# Mutating a nanobody against LptE

The target is the LPS-assembly lipoprotein LptE from Burkholderiales: MKRRSVLIFAPLLALSACGFQLRGSTNLSFNTLYVAGSETSAFVVALKRQIAATTSTRIAPDAQSAQAVFTLLGESQTQTAQAYNADGTVAQYLLRYTVRFELTTPQGKVLIAPTDLNQTSNLSYNSSATLAKANESDLLYRGMRQELINRLMFQLAAVKVN

The starting nanobody, numbered sequentially along its chain, is: QVQLVESGGGLVQPGGSLRLSCAASGFSVSLLNMGWFRQDPGKEREFVAALRASDGSAAYADSVKGRFTISRDNAKNTLYLQMNNPKPEDTAVYYCARGVPGTDVPDEKYYNYWGQGTQVTVSS

Predicted complex (target, then binder):
């Protein structure tokens, strides 16, 4: 009875290791991806990191060696007055982060048609007018970027490349 | 929606000049490979010039090098072809095209959006 229990534990540890490898991964239908965009774009950098960290897909050095090409067609960060104080100054901004992208083969076969994704956050001016407002804006944009990447990864996972 | 609209074609005399324009929408011209191709009736389409998305460098067909200049205006989202000293053999329909970044720019198989073309006629 004791010797058989030890053998049962060994297979369970192996299954846990395999399950850990698969858990939390986004499986993409392509093994190589070229990401076309500025190397200094925070969105491009963060996207490449997310793909490397959460998938088995490798970032290709050029489009011709890739099974899929991600192209950033546009990127914008805007702010719009949403509310005013009694003295007419802005009390709240709506922050909007928008990316437009497509996914193709190197030959231009469309895998994902040109698509806009956007995220919004509010920035309030109720606190003191110190350096804290610049830092809050940066944190909100970083959060919005991560949400855009999460939504983009979901769309990439739905693609079938044969 | 991605669109490319050429303009500026017409009749030009040898040794004159002409500038073709390609207004782009639905993407930024700085982010994609952008090219000019041309075609005579009954002939294969041939490469003229391109700008690479990666570094903004230009490529030219040997037949136009030194006479034509490709450029872009990012604020207007427009691609240009400046045709200096045109010759009768430059007579063709000129097409603006958008290609996949990081691909070989003279190879038309890597271009997936095309304009309707503009006629250039160089008098003989």
């Amino acid at each position: 009875m004791k010797r058989r229990s030890v053998l049962i534990f060994a297979p369970l540890l192996a299954l846990s290791a395999c399950g850990f490898q698969l858990r939390g991964s986004t499986n993409l239908s392509f093994n190589t991806l070229y990401v076309a965009g500025s190397e200094t774009s925070a969105f491009v950098v963060a996207l490449k990191r997310q793909i490397a960290a959460t998938t088995s897909t490798r970032i290709a050095p050029d489009a011709q060696s890739a099974q899929a090409v991600f192209t950033l067609l546009g990127e914008s960060q805007t702010q719009t007055a949403q509310a005013y104080n009694a003295d007419g100054t802005v009390a709240q901004y709506l922050l909007r982060y928008t990316v437009r992208f497509e996914l193709t083969t190197p030959q231009g076969k469309v895998l994902i048609a040109p698509t806009d994704l956007n995220q919004t956050s509010n920035l309030s001016y109720n606190s003191s007018a110190t350096l804290a407002k610049a830092n809050e804006s940066d944190l909100l944009y970083r959060g919005m970027r991560q949400e855009l990447i999460n939504r983009l990864m979901f769309q990439l996972a739905a693609v079938k490349v044969n | 929606q991605v669109q490319l609209v050429e303009s500026g074609g017409g009749l030009v005399q040898p040794g004159g000049s002409l500038r073709l324009s390609c207004a782009a929408s639905g993407f930024s011209v700085s982010l994609l490979n952008m090219g000019w191709f041309r075609q005579d009736p009954g002939k294969e389409r041939e490469f003229v010039a391109a700008l690479r998305a990666s570094d903004g460098s230009a490529a030219y067909a040997d037949s136009v090098k030194g006479r034509f200049t490709i450029s872009r205006d990012n604020a207007k989202n427009t691609l240009y072809l400046q045709m200096n000293n045109p010759k009768p053999e430059d007579t063709a329909v000129y097409y603006c095209a958008r290609g996949v970044p990081g691909t070989d720019v003279p190879d038309e198989k890597y271009y997936n959006y095309w304009g309707q073309g503009t006629q250039v006629t160089v008098s003989s």

Every structure and outcome here reflects how a computer model sees the interface, and none is a laboratory measurement.

## Round 1: S28T

What happens when S28 in the nanobody's CDR1 becomes threonine? Predicted affinity is higher, and S28T joins the parent sequence, the best design so far. S28 forms a backbone-to-backbone hydrogen bond with L73, on a target strand, whereas T28 only brushes that residue here. The contacts do not explain the gain, though a β-branched side chain may favor an extended backbone beside the strand.

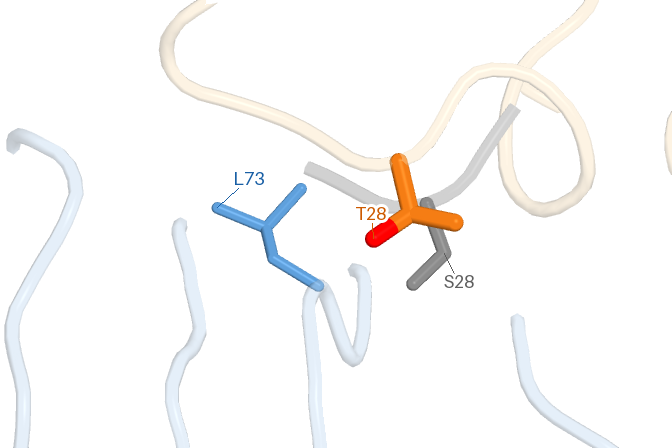
S28T beside target L73, with the old side chain in gray, the new one in orange and target residues in blue. The close-ups each come from a single predicted structure, whose polar contacts are dashed; the text follows the consensus of the predictions, so the two can differ.

## Round 2: G102F

How does the design fare with phenylalanine replacing G102 in CDR3? It comes out far behind in the prediction, so glycine stays. G102 lies lightly against target Y34, D62, A63 and Q64, but with F102 the model cannot place the nanobody reliably. There may be little room for a side chain, or the loop may need glycine's backbone freedom.

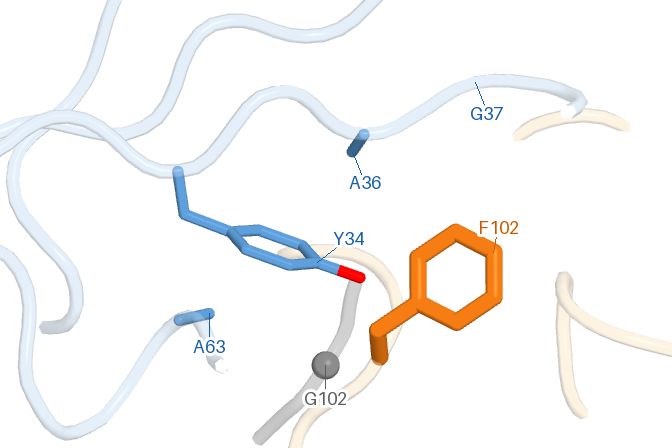
G102F with target Y34, A36, G37 and A63.

## Round 3: V100N

What does asparagine do in place of V100 in CDR3? Predicted affinity is much lower, and the mutation is dropped. Valine rests against target V69 and P106, both nonpolar, while the variant has no dependable docking position. An amide probably pays to shed its water here without finding hydrogen-bond partners in return.

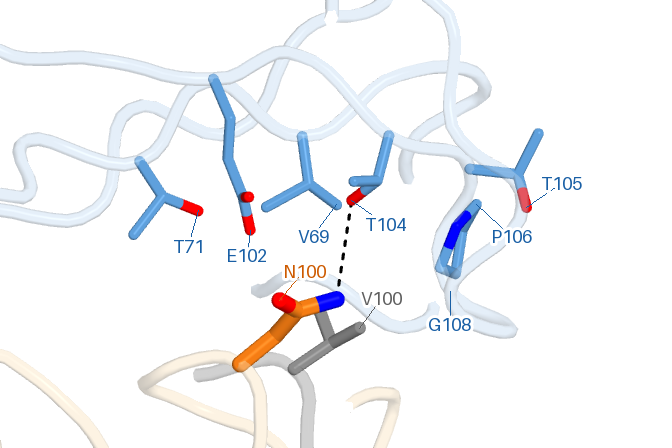
V100N with nearby target residues, including V69, T71 and P106.

## Round 4: P101Y

What follows from changing P101 in CDR3 to tyrosine? The variant falls far behind in the prediction and is set aside. Proline fits against target A36 and T71, whereas tyrosine leaves the binding arrangement uncertain. The mutation both adds bulk and frees a constrained backbone, and either could disturb the fit.

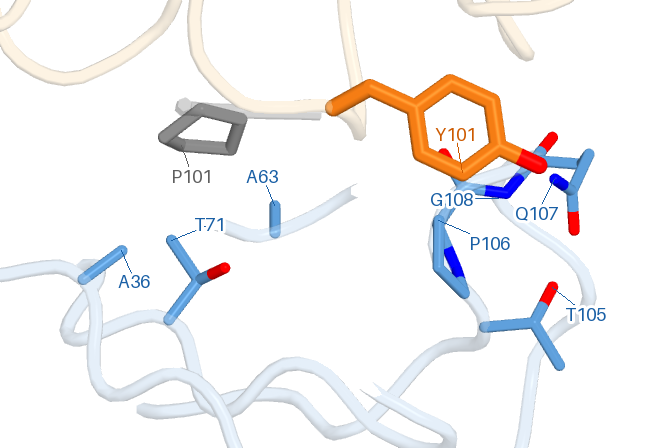
P101Y laid onto the parent's pose, with target residues including A36, A63 and T71.

## Round 5: R98N

How does asparagine compare with R98 in CDR3? It gives a much lower predicted affinity, so arginine remains. R98 forms a salt bridge with target E102, and the N98 variant yields no trustworthy complex. Being shorter and neutral, asparagine presumably cannot stand in for that charge pair.

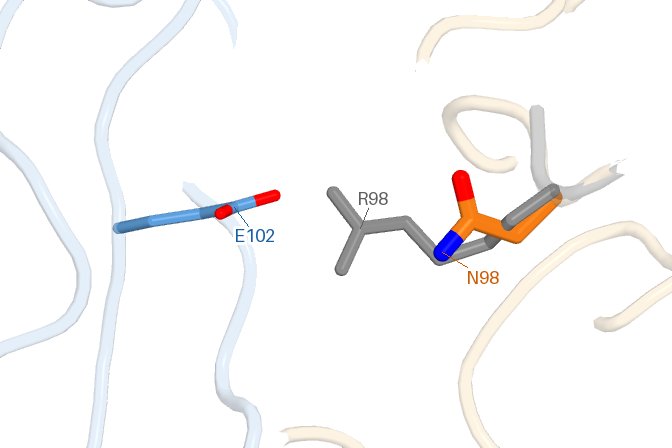
R98N laid onto the parent's pose, with target E102.

## Round 6: L31Y

What is the effect of tyrosine at L31 in CDR1? This design comes out ahead in the prediction and becomes the parent sequence. Leucine contacts only L73 on the target, while tyrosine spreads across L72, L73 and G74. Glycine has no side chain to shield the strand, so a flat ring can plausibly lie close and cover more surface.

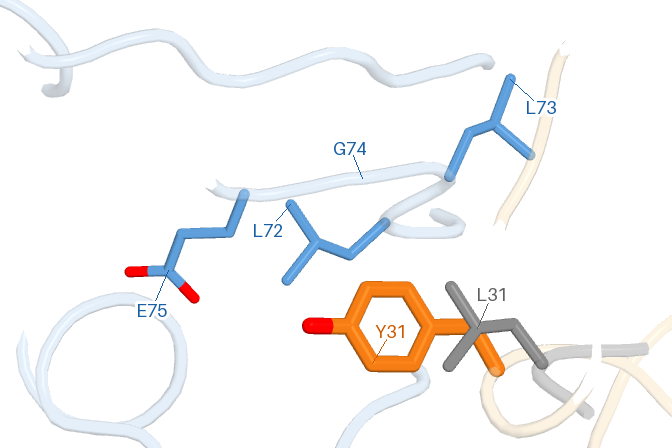
L31Y with target L72, L73, G74 and E75.

## Round 7: T103S

What happens when T103 in CDR3 becomes serine? Predicted affinity is far lower, and threonine is retained. T103 sits snugly against Q64 in a target helix, but S103 only grazes A63 and Q64. The nanobody's Y110 also loses its close fit with Q64. Serine keeps the hydroxyl, which suggests that threonine's methyl group helps hold this cluster together.

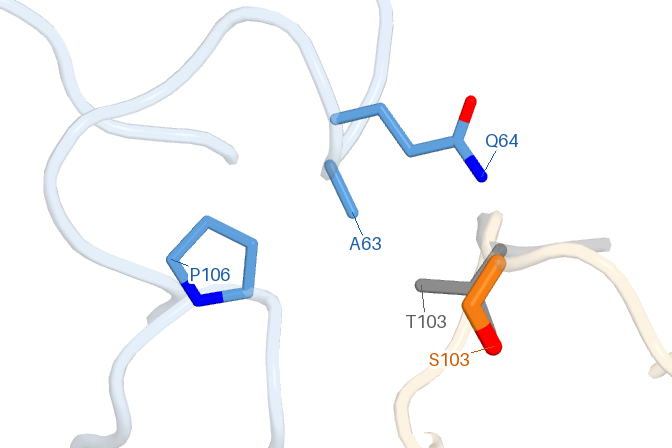
T103S with target A63, Q64 and P106.

## Round 8: L32E and Y113A

How do L32E in CDR1 and Y113A in CDR3 perform together? The pair lands far behind in the prediction, and neither is kept. L32 nestles against target T71 and L73, while Y113 has no consistent target contact. With both changed, the model settles on no reliable pose. A charge beside the target's leucine could be costly, but the two mutations cannot be judged separately.

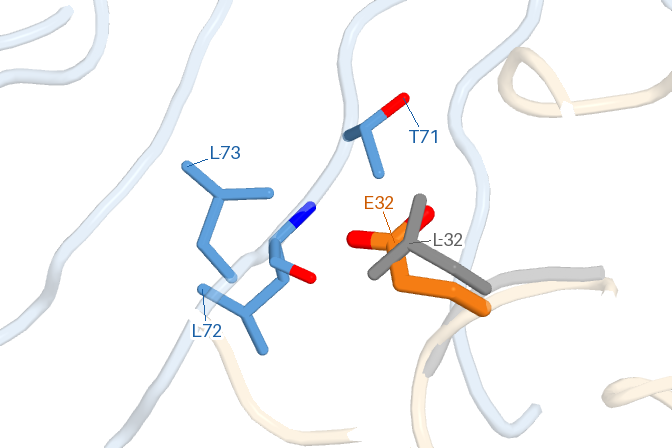
L32E laid onto the parent's pose, with target T71, L72 and L73.

## Round 9: R98P

What does proline do at R98 in CDR3? Predicted affinity is again much lower, and the parent sequence stands. Proline cannot form arginine's salt bridge with target E102, and the variant's placement is uncertain. It may also distort the base of the loop, but the missing positive charge is an explanation that fits both this mutation and R98N.

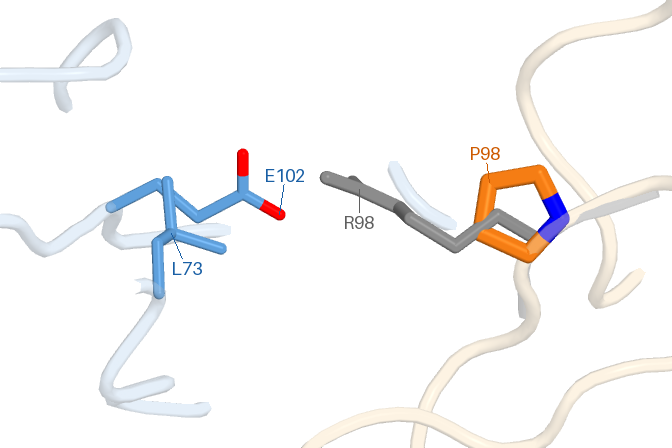
R98P laid onto the parent's pose, with target L73 and E102.

## Round 10: Y110Q

How does glutamine fare in place of the nanobody's Y110 in CDR3? It finishes far behind in the prediction and is discarded. Tyrosine hydrogen-bonds to target Q64 and lies against Q64, P106 and Q107, whereas glutamine merely skims P106.

The losses spread along CDR3: V100 loses its fit with target P106, T103 its fit with target Q64, and N112 its hydrogen bond to the backbone of target G108. The ring appears to brace its neighbors in a way that a flexible amide cannot.

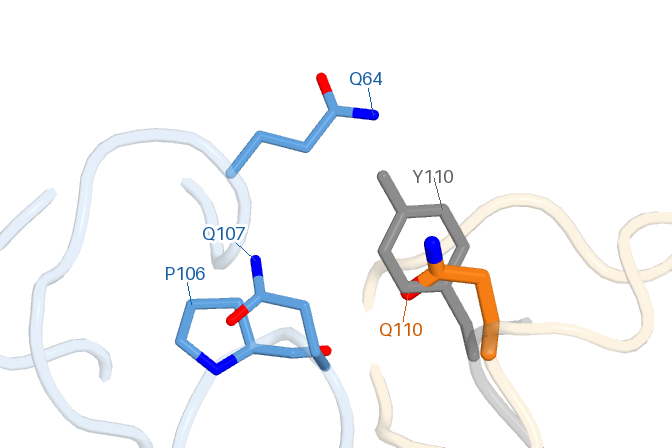
Y110Q with target Q64, P106 and Q107.

## Round 11: Y31F and P106R

What comes of combining Y31F in CDR1 with P106R in the nanobody's CDR3? Predicted affinity is higher, and both mutations enter the parent sequence. F31 covers target L72, L73 and G74 just as Y31 does, so those contacts seem not to need the hydroxyl. The nanobody's residue 106 makes no lasting target contact as either proline or arginine. The contacts leave the gain unexplained, and neither mutation can take the credit alone.

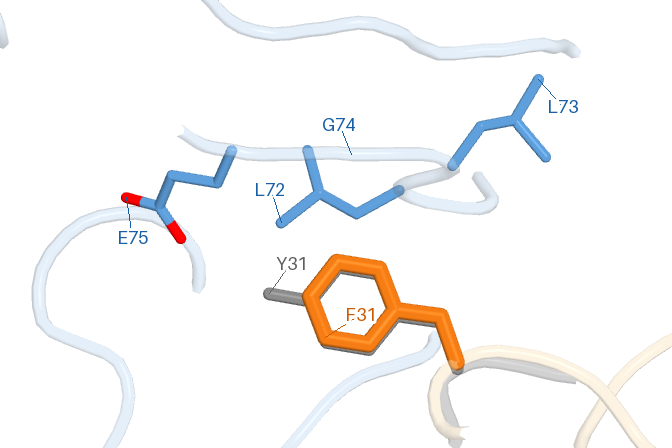
Y31F with target L72, L73, G74 and E75.

## Round 12: F27M

What happens with methionine at F27 in CDR1? The design comes out far behind in the prediction, so phenylalanine stays. F27 presses against target L73, which M27 hardly reaches. Elsewhere, the nanobody's V2 gains contact with target P114, but its L32 loses contact with target T71. Methionine is also hydrophobic, so the particular shape of phenylalanine probably matters for seating CDR1.

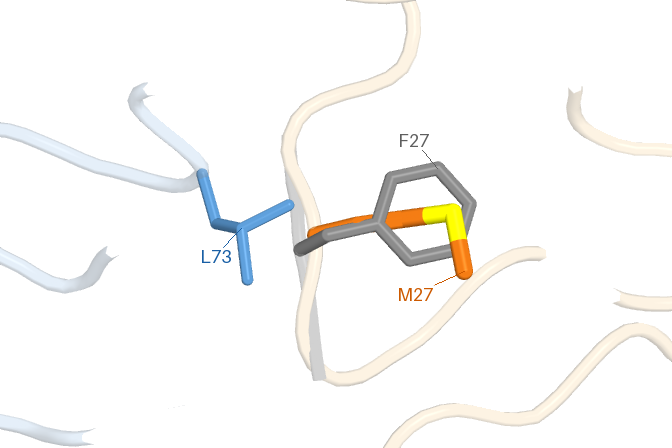
F27M beside target L73.

## Round 13: P101F

How does phenylalanine do at P101 in CDR3? Predicted affinity is far lower, and proline is kept. Proline's contacts with target A36 and T71 give way to a complex the model cannot define with confidence. Since tyrosine behaves similarly, its hydroxyl is unlikely to be the cause in round 4.

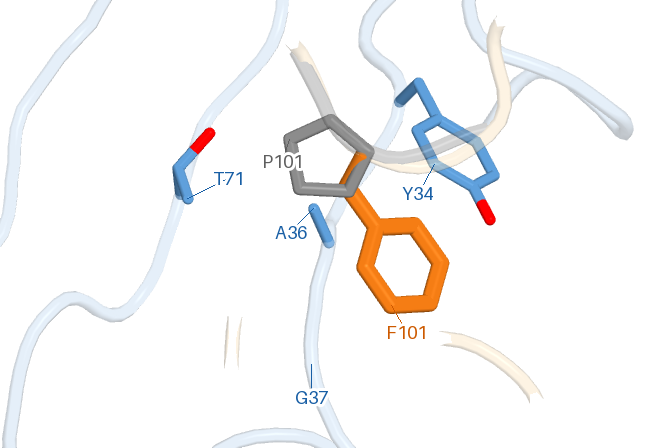
P101F with target Y34, A36, G37 and T71.

## Round 14: G102I and Y113H

What is the result of pairing G102I and Y113H, both in CDR3? The variant trails far behind in the prediction, and both are dropped. In the parent sequence, G102 grazes target Y34, A63 and Q64, and Y113 grazes target E102 and V110. The variant has no reliable binding position. Crowding at the nanobody's position 102 would agree with G102F, although histidine may contribute too.

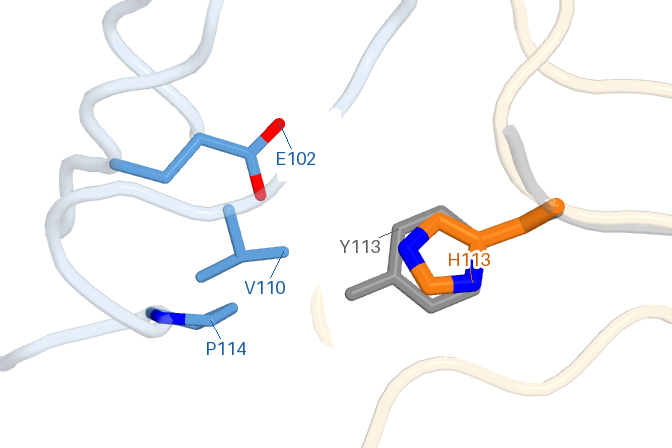
Y113H laid onto the parent's pose, with target E102, V110 and P114.

## Round 15: G26A and F27Y

How do the neighboring CDR1 mutations G26A and F27Y fare? Predicted affinity is lower, so neither is carried forward. G26 has only glancing contact with target L73 and R100, while A26 makes a backbone hydrogen bond to R100. Y27 still lies against target L73, but the nanobody's L32 loses contact with target T71, as it does with F27M. Either mutation might shift CDR1, and an added hydrogen bond does not guarantee a better design.

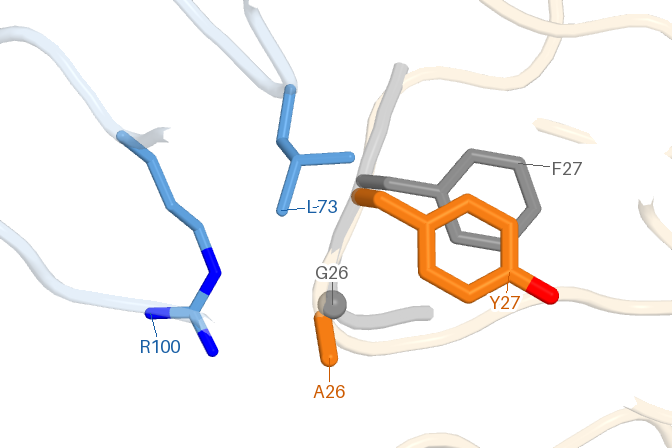
G26A and F27Y with target L73 and R100.

## Round 16: P101V

What does valine do at P101 in CDR3? It comes out far behind in the prediction and is not adopted. Proline sits against target A36 and T71, while valine gives no convincing docked arrangement. Valine is nonpolar and close to proline in size, so bulk alone cannot explain the results here. Proline's ring shape and backbone constraint, which tyrosine, phenylalanine and valine all lack, are the likelier requirement.

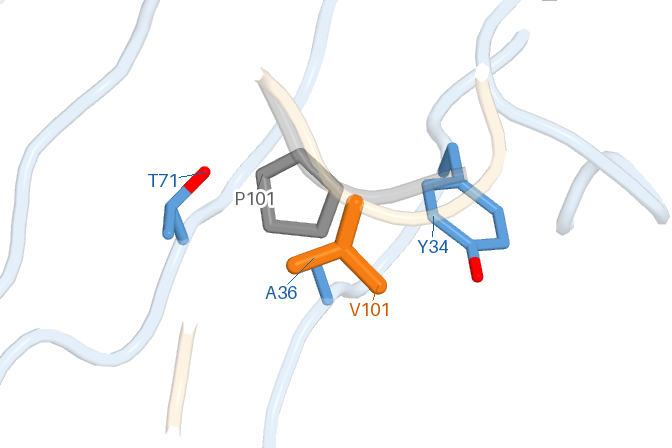
P101V with target Y34, A36 and T71.

## Round 17: Y113K

What happens when Y113 in CDR3 becomes lysine? Predicted affinity is lower, and tyrosine remains. Y113 lightly touches target E102 and V110, but K113 holds no regular target contact, despite the acidic residue nearby. Tyrosine may contribute through those light contacts or by supporting the loop.

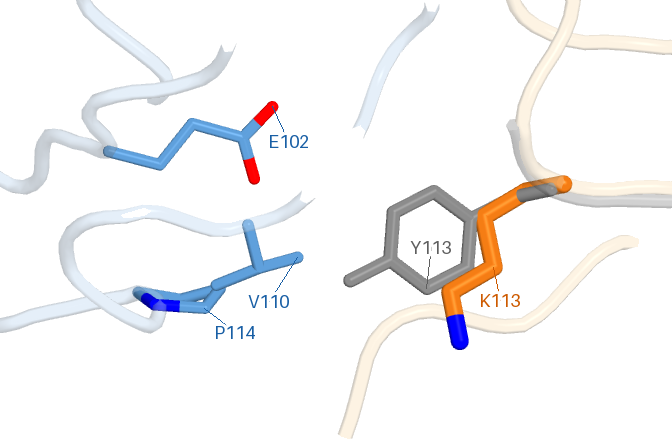
Y113K with target E102, V110 and P114.

## The resulting design

The best design overall carries S28T, L31F (by way of tyrosine) and P106R: QVQLVESGGGLVQPGGSLRLSCAASGFTVSFLNMGWFRQDPGKEREFVAALRASDGSAAYADSVKGRFTISRDNAKNTLYLQMNNPKPEDTAVYYCARGVPGTDVRDEKYYNYWGQGTQVTVSS

Its predicted affinity is much higher than that of the starting nanobody, and its interface is modelled with confidence. In this complex, T28 shows the backbone-to-backbone hydrogen bond with target L73 and also bonds to that backbone through its side chain, which may account for threonine's advantage. The nanobody's D104 makes a backbone hydrogen bond to target Q64.

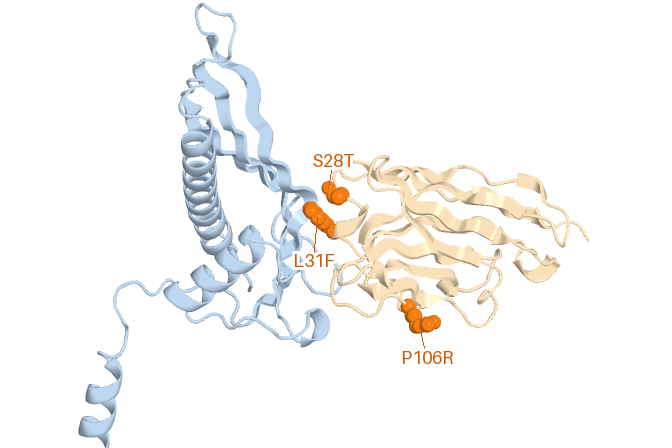
The whole final complex, with the target in pale blue, the nanobody in pale orange and side chains that differ from the start as orange spheres.

## What LptE wants from a binder

Along the target strand from T71 to G74, the predictions favor a largely hydrophobic CDR1 gathered around L73. That means phenylalanine at 27, threonine at 28 and an aromatic ring at 31. Leucine at 32 completes the patch, although it is never mutated alone.

In CDR3, the predictions favor arginine at 98 to pair with target E102, nonpolar valine at 100 against target V69 and P106, and proline at 101 against target A36 and T71, followed by glycine at 102. The nanobody's T103 and Y110 together hold target Q64, with Y110 and N112 also engaging the target loop from P106 to G108. Tyrosine is preferred to lysine at 113, while the value of arginine at 106 on its own is unknown.

The predictions argue against removing the charge at nanobody position 98, putting a polar amide at 100, replacing P101, adding bulk at 102, trimming T103 or trading the rings at 27 and 110 for flexible chains.